Interviewer: How does the starting antibody Fv sit on its target, a DUF4377 domain-containing protein from Bacteroidota?

Target: MKTLITLFTLLSFVFVKDQETLSIKATFFGHEEGFYYFTDFNDNSFFFEGVEAAAKEKFDLTKKSFIGKKFNITYKIETTKGEYGEEYYASIIVDLVMLE

Starting design: VH: EVQLVESGGGLVQPGGSLRLSCEASEINISKYIMNWVRQAPGKGLEWVSIIKGKSRTSYADSVKGRFTISRDNSKNTMYLQMNSLRAEDTAVYYCARLNKSPAFDFWGQGTLVTVSS VL: QSVLTQPPSVSAAPGQKVTISCSGSSSEFRYGVFSWYQQLPGTAPKLLIYDNNKRPSGIPDRFSGSKSGTSATLGITGLQTGDEADYYCGTGLVGVMNYVFGGGTKLTVL

Backbone model:
């Protein structure tokens, strides 16, 4: 019983400490070829290369019905590998909150 | 060898329009992020416009609403439609490929646009 | 408004070393991946450094790059008269559909 409580507490702390996240408010403009396109309220165009499972369960942005909707987007930047094994930085959505 | 060749530059009056072309060889531009970059005489490089995927585009604030980037994948050619031209649009216009770094790893030779009365 | 600032000019004798700075105006540049471009007189720019510190094939190792926070530095050792050119830093911000160039630095080899 003590061991299970300790493991659960440790997993919670590791999950909280493993992520530096960024946040923007933006309008969704569609999904194309694995990219998710947004424009913020200062007319800056953003694209994201992925959506984590928890955010995907809230909003499936592959659906066209979300085009034109406004979100608070929480995201992370991570190193990934391209088609030829090259490393590069990618933006990954970790949470979505729809705005009015 | 990869080549990007710009054309369509010339002399135009203020308020006029011009269409630039960038024809590519040895690469298929539909698979890459393509850009226009300009350089006014004696000045530095200025990013102008980007096209990603089929129709995802973005523009520098100085050209928004006046310039339109597009491409015709069947001709392996990118375009810049420039409307309502101003003297400050006078520059050599380069087409350039942006890789995933991101970095401009291939450049055309440039085409000169002069906007003058 | 995001700006990359470079010194307008630098100079040194053949065989010497120079560094060219590139300073980002905002904290957003901490996520920037910096590149350097060489523009010889009358020519198109050429990629010199990418991924902050990597050289494309054909660029000699006397050209080097580094990044610290929101700033980047180009180093050139063993200066040659053929290095006389304009040098530009540039970066894209991750997940943003734009690009930013520095104002450029004229290198004179005296």
């Amino acid at each position: 019983m003590k061991t299970l409580i300790t493991l659960f507490t440790l997993l919670s702390f590791v999950f909280v400490k493993d992520q530096e996240t960024l946040s923007i408010k933006a309008t969704f403009f569609g999904h194309e070829e694995g990219f998710y396109y947004f424009t913020d309220f200062n007319d800056n165009s953003f694209f994201f290369e992925g959506v984590e499972a928890a955010a995907k369960e809230k909003f499936d942005l592959t659906k066209k019905s979300f085009i034109g909707k406004k979100f608070n987007i929480t995201y992370k930047i991570e190193t990934t590998k391209g088609e030829y094994g090259e490393e590069y930085y990618a933006s990954i959505i970790v949470d979505l909150v729809m705005l009015e | 060898e990869v080549q990007l060749v710009e054309s369509g530059g010339g002399l135009v009056q203020p308020g006029g329009s011009l269409r630039l072309s960038c024809e590519a060889s040895e690469i298929n531009i539909s698979k890459y992020i393509m850009n226009w970059v300009r350089q006014a005489p004696g000045k530095g490089l200025e990013w102008v416009s980007i096209i990603k995927g089929k129709s995802r585009t973005s523009y520098a604030d100085s050209v928004k609403g006046r310039f339109t980037i597009s491409r015709d994948n069947s001709k392996n050619t990118m375009y810049l439609q420039m409307n309502s031209l101003r003297a400050e649009d006078t520059a050599v216009y380069y087409c350039a490929r942006l890789n995933k770094s991101p970095a401009f790893d291939f450049w055309g030779q440039g085409t000169l646009v002069t906007v003058s009365s | 408004q995001s700006v990359l600032t470079q010194p307008p000019s630098v100079s040194a004798a053949p065989g010497q070393k120079v560094t060219i700075s590139c300073s980002g105006s905002s904290s957003e540049f901490r996520y920037g991946v910096f590149s350097w471009y060489q523009q010889l007189p009358g020519t198109a720019p050429k990629l010199l450094i990418y991924d902050n510190n990597k050289r494309p094939s054909g660029i000699p190792d006397r050209f080097s790059g580094s990044k610290s926070g929101t700033s980047a530095t180009l180093g050139i050792t063993g200066l040659q008269t053929g290095d006389e050119a304009d040098y530009y830093c540039g970066t894209g911000l991750v997940g943003v559909m734009n690009y930013v160039f520095g104002g450029g630095t004229k290198l004179t080899v005296l």

Designer: Every structure and binding outcome here is predicted by computation, not measured. Binder residues carry HC or LC, for heavy or light chain, numbered sequentially along each; untagged residues are the target's. HC CDR2 lies against E32, F35, Y37 and F47, while LC CDR3 pairs with the backbone of S45 and F47.

Interviewer: HC K52 rests on F35, Y37 and F47. Would K to M at position 52 mature affinity?

Designer: Yes, predicted affinity improves, making this the running best. Methionine keeps Y37 and F47, and probably suits these rings better than a charged side chain.

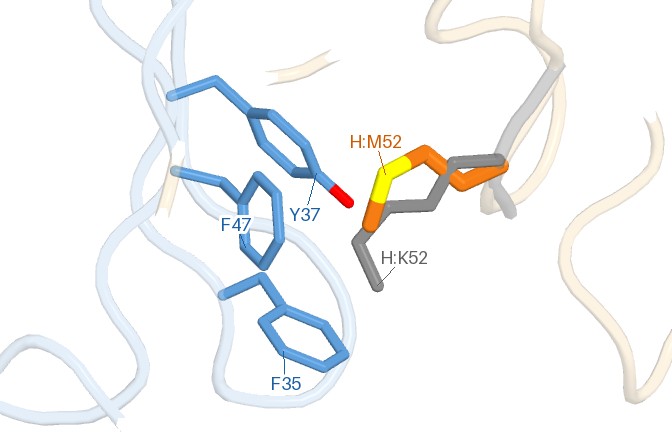
HC K to M at position 52 beside F35, Y37 and F47, with the old side chain gray, the new orange and target residues blue. Only one of the repeated predictions is pictured each time, with dashes for its possible hydrogen bonds; some don't hold up in repeat predictions, and the text doesn't count them.

Interviewer: Next come HC I to T at position 33, R to Y at 56 and S to Y at 101, with LC F to W at 34. HC R56 bonds to F29's backbone, salt-bridges E32 and touches Y37; HC S101 grazes Y88; the others lack steady contact. Better, worse or tie?

Designer: Better, as modelled, and all four carry forward. The pose moves, HC Y56 covers F29, G30, E32 and Y37, and HC Y101 skims E86 through Y88. Broad ring packing may help, but no substitution is isolated.

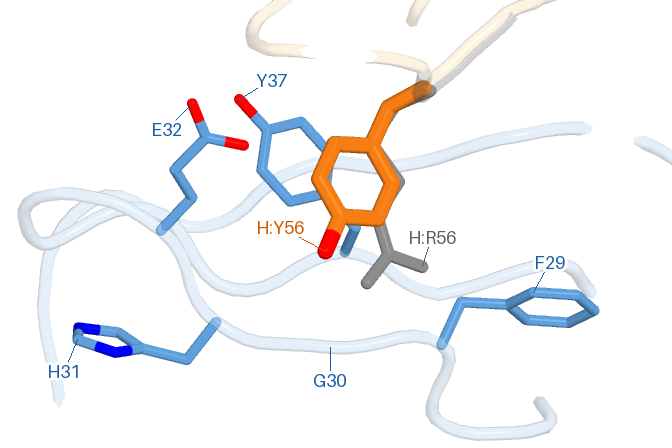
HC R to Y at position 56 near F29, E32 and Y37, with the old binder overlaid on the new pose.

Interviewer: How do LC Y to L at position 31 and V to P at 94 change affinity? LC Y31 bonds to E20 and touches L22; LC V94 meets I77, Y89 and A90, its backbone bonding to S91.

Designer: They're predicted to raise it, and both join the running best. In an adjusted pose, LC L31 meets I77, while LC P94 keeps I77, Y89 and the S91 bond. Proline may steady the loop, though either substitution could be responsible.

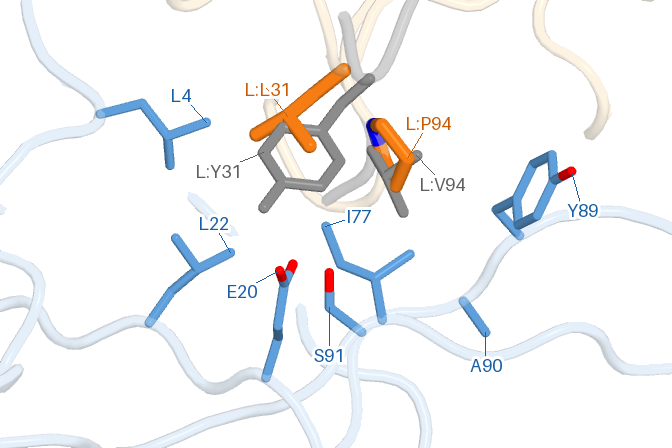
LC V to P at position 94 and Y to L at 31, near L22, I77 and Y89.

Interviewer: How does binding shift with HC G to K at position 53 and Y to F at 56, plus LC L to V at 93 and P to W at 94? HC G53 brushes E32 and Y37, LC L93 has no steady partner, and the others sit as described.

Designer: Sharply downward in the prediction, with no reliable pose. Crowding at HC 53 or LC 94 is one possibility.

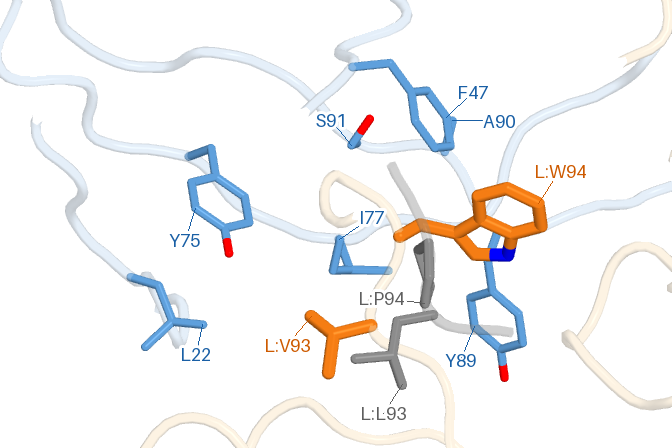
LC P to W at position 94 and L to V at 93, near I77, Y89 and S91.

Interviewer: What's the outcome of HC G to A at position 53 and Y to H at 56, both beside E32 and Y37, with LC E to W at 28 and N to T at 98, both lacking steady contact?

Designer: A large predicted reduction. LC W28 gathers contacts including L7, F8 and F46, and LC T98 reaches L7, but the binder moves and HC K54 loses its backbone bond to E32. Added contacts apparently don't compensate for the disturbed fit.

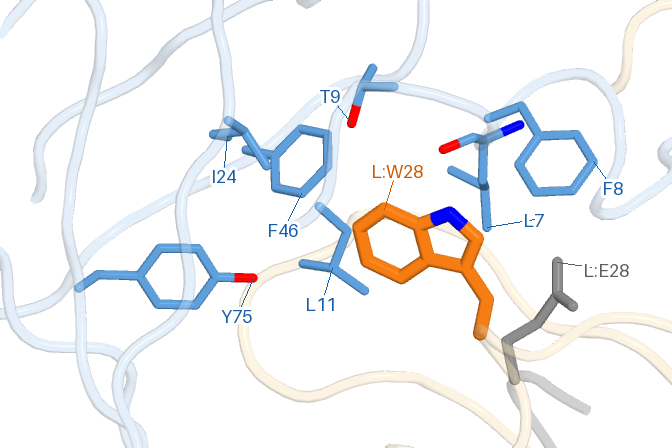
LC E to W at position 28, near L7, F8, L11 and F46.

Interviewer: LC G95 bonds backbone to backbone with F47. With G to Y at position 95, does the variant hold on as well?

Designer: No, it's predicted to hold far less well. Tyrosine keeps that bond and reaches F46, F48, Y75 and I77, but the pose shifts, perhaps to accommodate its bulk.

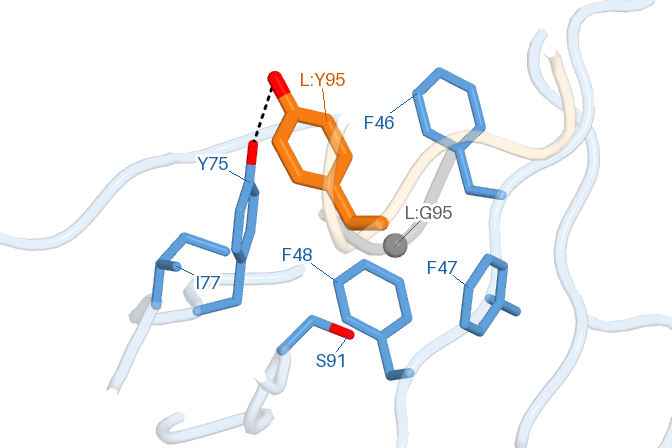
LC G to Y at position 95, near F46, F47 and Y75.

Interviewer: LC L31 leans on I77. Would R in its place, L to R at position 31, mature affinity?

Designer: No, predicted affinity stays about flat, so leucine remains. Arginine lies against L22 instead, suggesting a tolerant site.

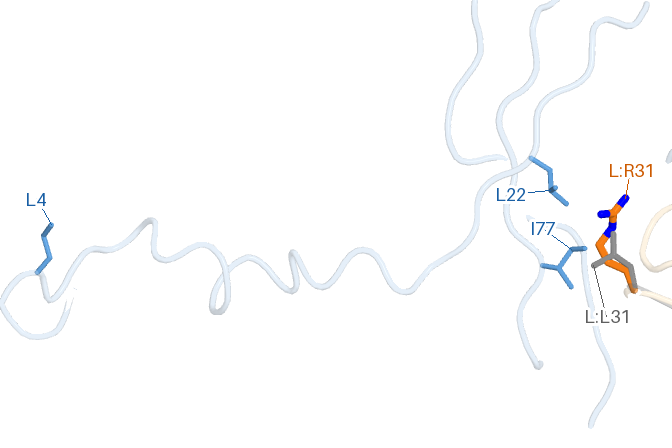
LC L to R at position 31, near L22 and I77.

Interviewer: HC Y56 covers F29, G30, E32 and Y37. Is Y to H at position 56 better, worse or a tie?

Designer: Roughly a computed tie, and tyrosine stays. Histidine keeps Y37 and hydrogen-bonds to E32, which may offset the lost packing.

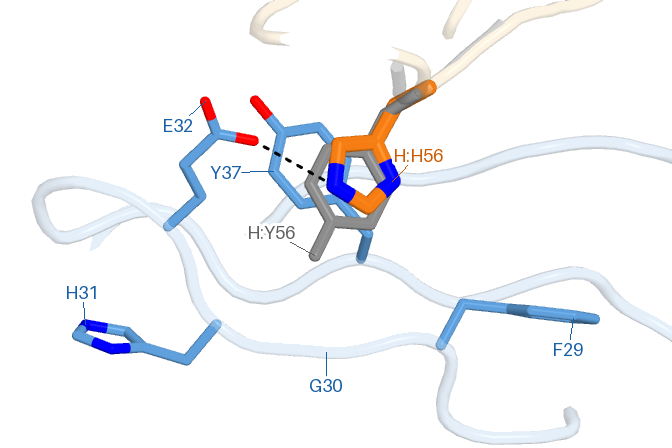
HC Y to H at position 56, near F29, E32 and Y37.

Interviewer: HC Y32 grazes Y84, and LC V96 rests on F46. How do HC Y to L at position 32 and LC V to G at 96 change affinity?

Designer: They're expected to lower it greatly. HC L32 has no steady partner, and LC G96 only skims S45 through F47. Lost packing and a looser loop could explain it, although the two effects aren't separated.

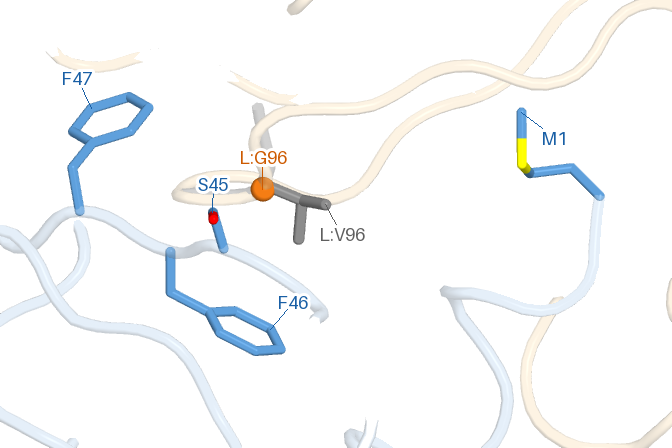
LC V to G at position 96, near S45, F46 and F47.

Interviewer: LC V33 sits against Y89. Does binding shift with V to L at position 33?

Designer: It shifts downward, as modelled. Leucine still meets Y89 in an altered pose, so the contacts don't explain the drop.

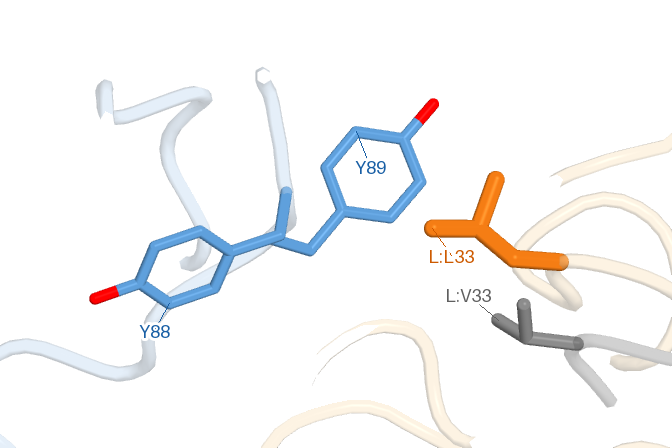
LC V to L at position 33, near Y88 and Y89.

Interviewer: In the running best, HC M52 touches F35, Y37 and F47. What comes of M to W at position 52?

Designer: A large reduction in predicted binding, without a dependable pose. The rigid indole is probably too big to fit among those rings.

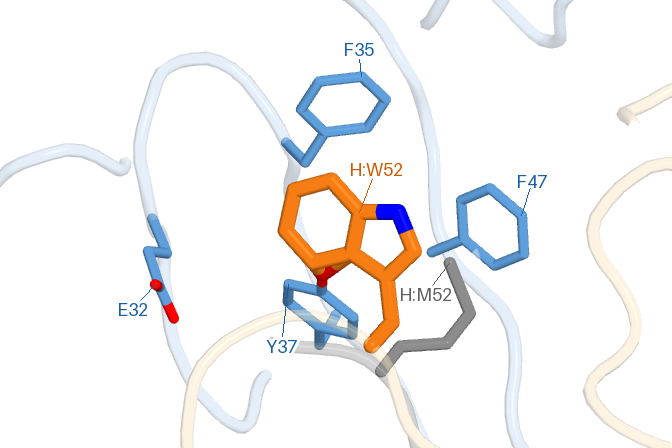
HC M to W at position 52, near F35, Y37 and F47.

Interviewer: HC T57 brushes S45, and LC G95 pairs with F47. Does the binder hold as well with HC T to V at position 57 and LC G to E at 95?

Designer: No, its predicted hold is far weaker. HC V57 still brushes S45; LC E95 keeps the pairing and adds F46, Y75 and I77. But hydrogen bonds from HC K64 to D43 and LC P94 to S91 disappear, possibly because glutamate displaces the binder.

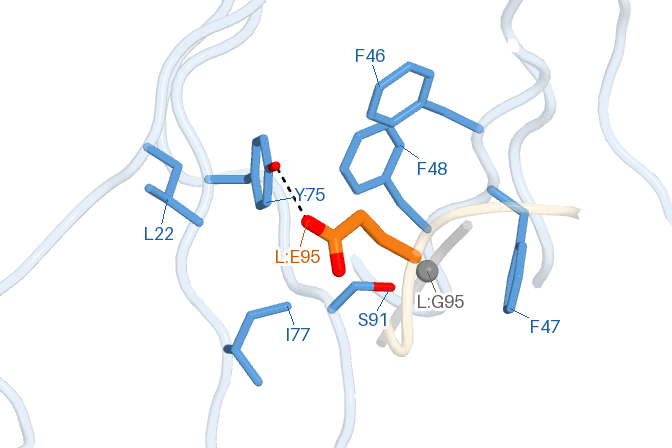
LC G to E at position 95, near F46, F47 and Y75.

Interviewer: At that same F47 pairing, would LC G to P at position 95 mature affinity?

Designer: No, it badly erodes computed affinity. The pairing survives and proline meets F46, F48 and Y75, but LC P94 leaves I77 and Y89. Consecutive prolines may distort the loop.

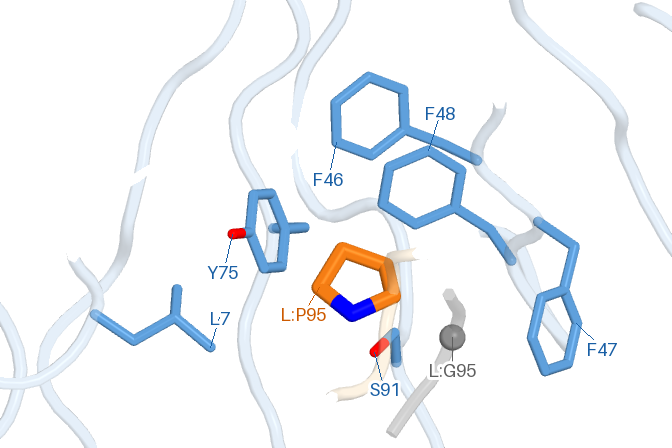
LC G to P at position 95, near F46, F47 and F48.

Interviewer: HC G53 lightly contacts E32 and Y37. Is G to S at position 53 better, worse or a tie?

Designer: Far worse, by prediction. Serine bonds to E32, but HC K54's backbone bond to it is lost. This turn seems to need glycine, which would also fit the alanine and lysine variants.

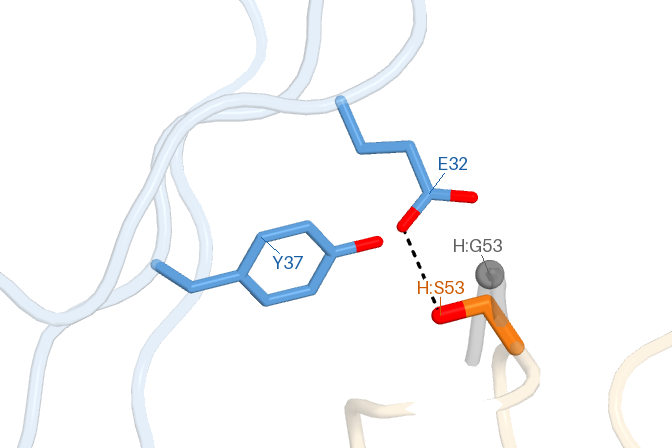
HC G to S at position 53, near E32 and Y37.

Interviewer: How does HC M to L at position 52, against F35, Y37 and F47, change affinity?

Designer: It's predicted to lower it. Leucine touches the same rings, but HC Y56 slides from F29, G30 and E32 toward F38 and T39. A branched side chain may seat the loop differently.

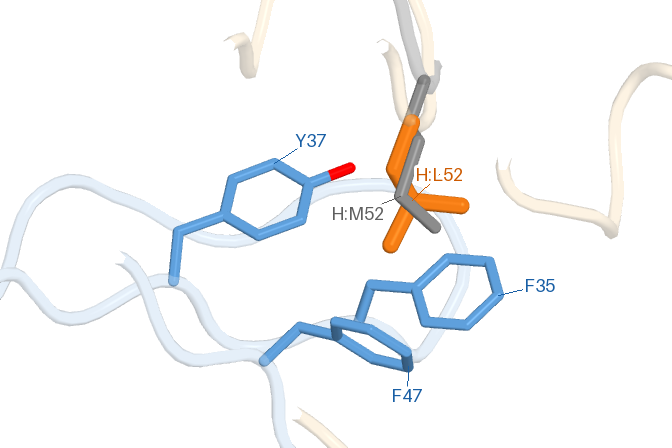
HC M to L at position 52, near F35, Y37 and F47.

Interviewer: HC Y56 spans F29, G30, E32 and Y37, while HC T57 skims S45. How does binding shift with Y to V at position 56 and T to I at 57?

Designer: Steeply downward in the prediction, and no trustworthy pose emerges. Valine may be too short to replace a ring, though isoleucine could contribute.

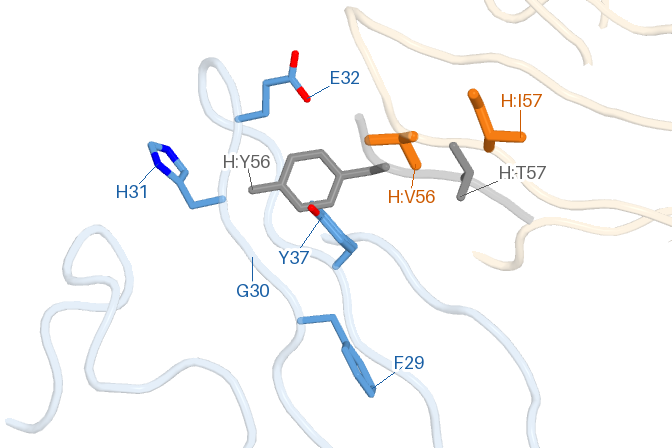
HC Y to V at position 56 and T to I at 57, near F29, E32 and Y37.

Interviewer: What results from HC M to Y at position 52 and Y to F at 56, with LC E to D at 28 and V to P at 33? Both HC residues touch Y37 and its neighbours, LC V33 meets Y89, and LC E28 lacks steady contact.

Designer: A large predicted reduction, with the placement uncertain. A ring at HC 52 may crowd the site, as tryptophan seems to, but the cause isn't isolated.

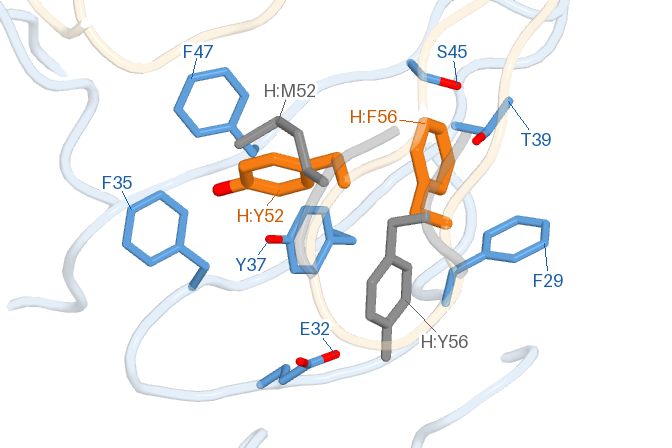
HC Y to F at position 56 and M to Y at 52, overlaid on the earlier pose near F35, Y37 and F47.

Interviewer: With LC G to D at position 95, where glycine pairs with F47, does the variant hold on as well?

Designer: No, far less well as computed, with no convincing pose. Since tyrosine and proline also fare poorly, glycine's small size or backbone freedom probably matters more than charge.

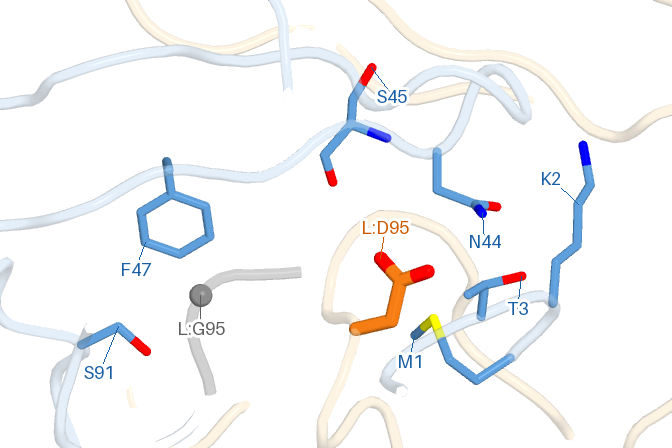
LC G to D at position 95, overlaid on the earlier pose near S45 and F47.

Interviewer: Which design is best overall?

Designer: The third variant, predicted to bind far better than the start. It carries HC T33, M52, Y56 and Y101, with LC L31, W34 and P94.

Final design: VH: EVQLVESGGGLVQPGGSLRLSCEASEINISKYTMNWVRQAPGKGLEWVSIIMGKSYTSYADSVKGRFTISRDNSKNTMYLQMNSLRAEDTAVYYCARLNKYPAFDFWGQGTLVTVSS VL: QSVLTQPPSVSAAPGQKVTISCSGSSSEFRLGVWSWYQQLPGTAPKLLIYDNNKRPSGIPDRFSGSKSGTSATLGITGLQTGDEADYYCGTGLPGVMNYVFGGGTKLTVL

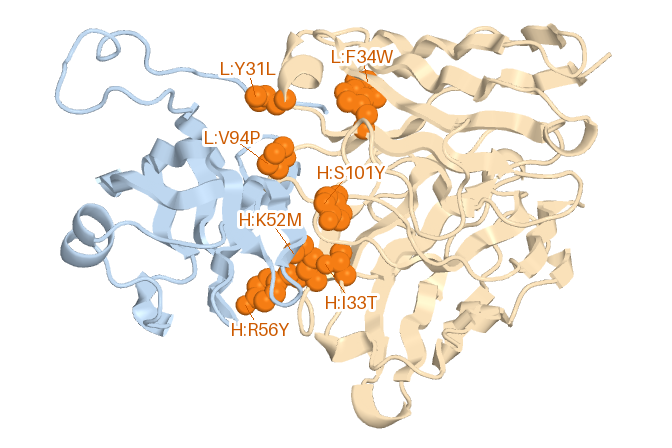
The final complex, with the target pale blue, the binder pale orange and substituted side chains as orange spheres.

Interviewer: What does this target want from a binder?

Designer: The predictions favor flexible, nonpolar methionine at HC 52 against F35, Y37 and F47, and tyrosine or histidine at HC 56. They favor keeping HC K54's backbone on E32 and HC K64's charge beside D43. LC G95 and LC M97 pair with the target's strand, supported by compact nonpolar residues: LC V96 on F46, and LC P94 and LC V33 on Y89. LC 31 accepts leucine or arginine.

They disfavor replacing the glycines at HC 53 and LC 95, putting rings or leucine at HC 52, and enlarging LC V33 to leucine. Extra contacts seem to count for little when they unseat these loops.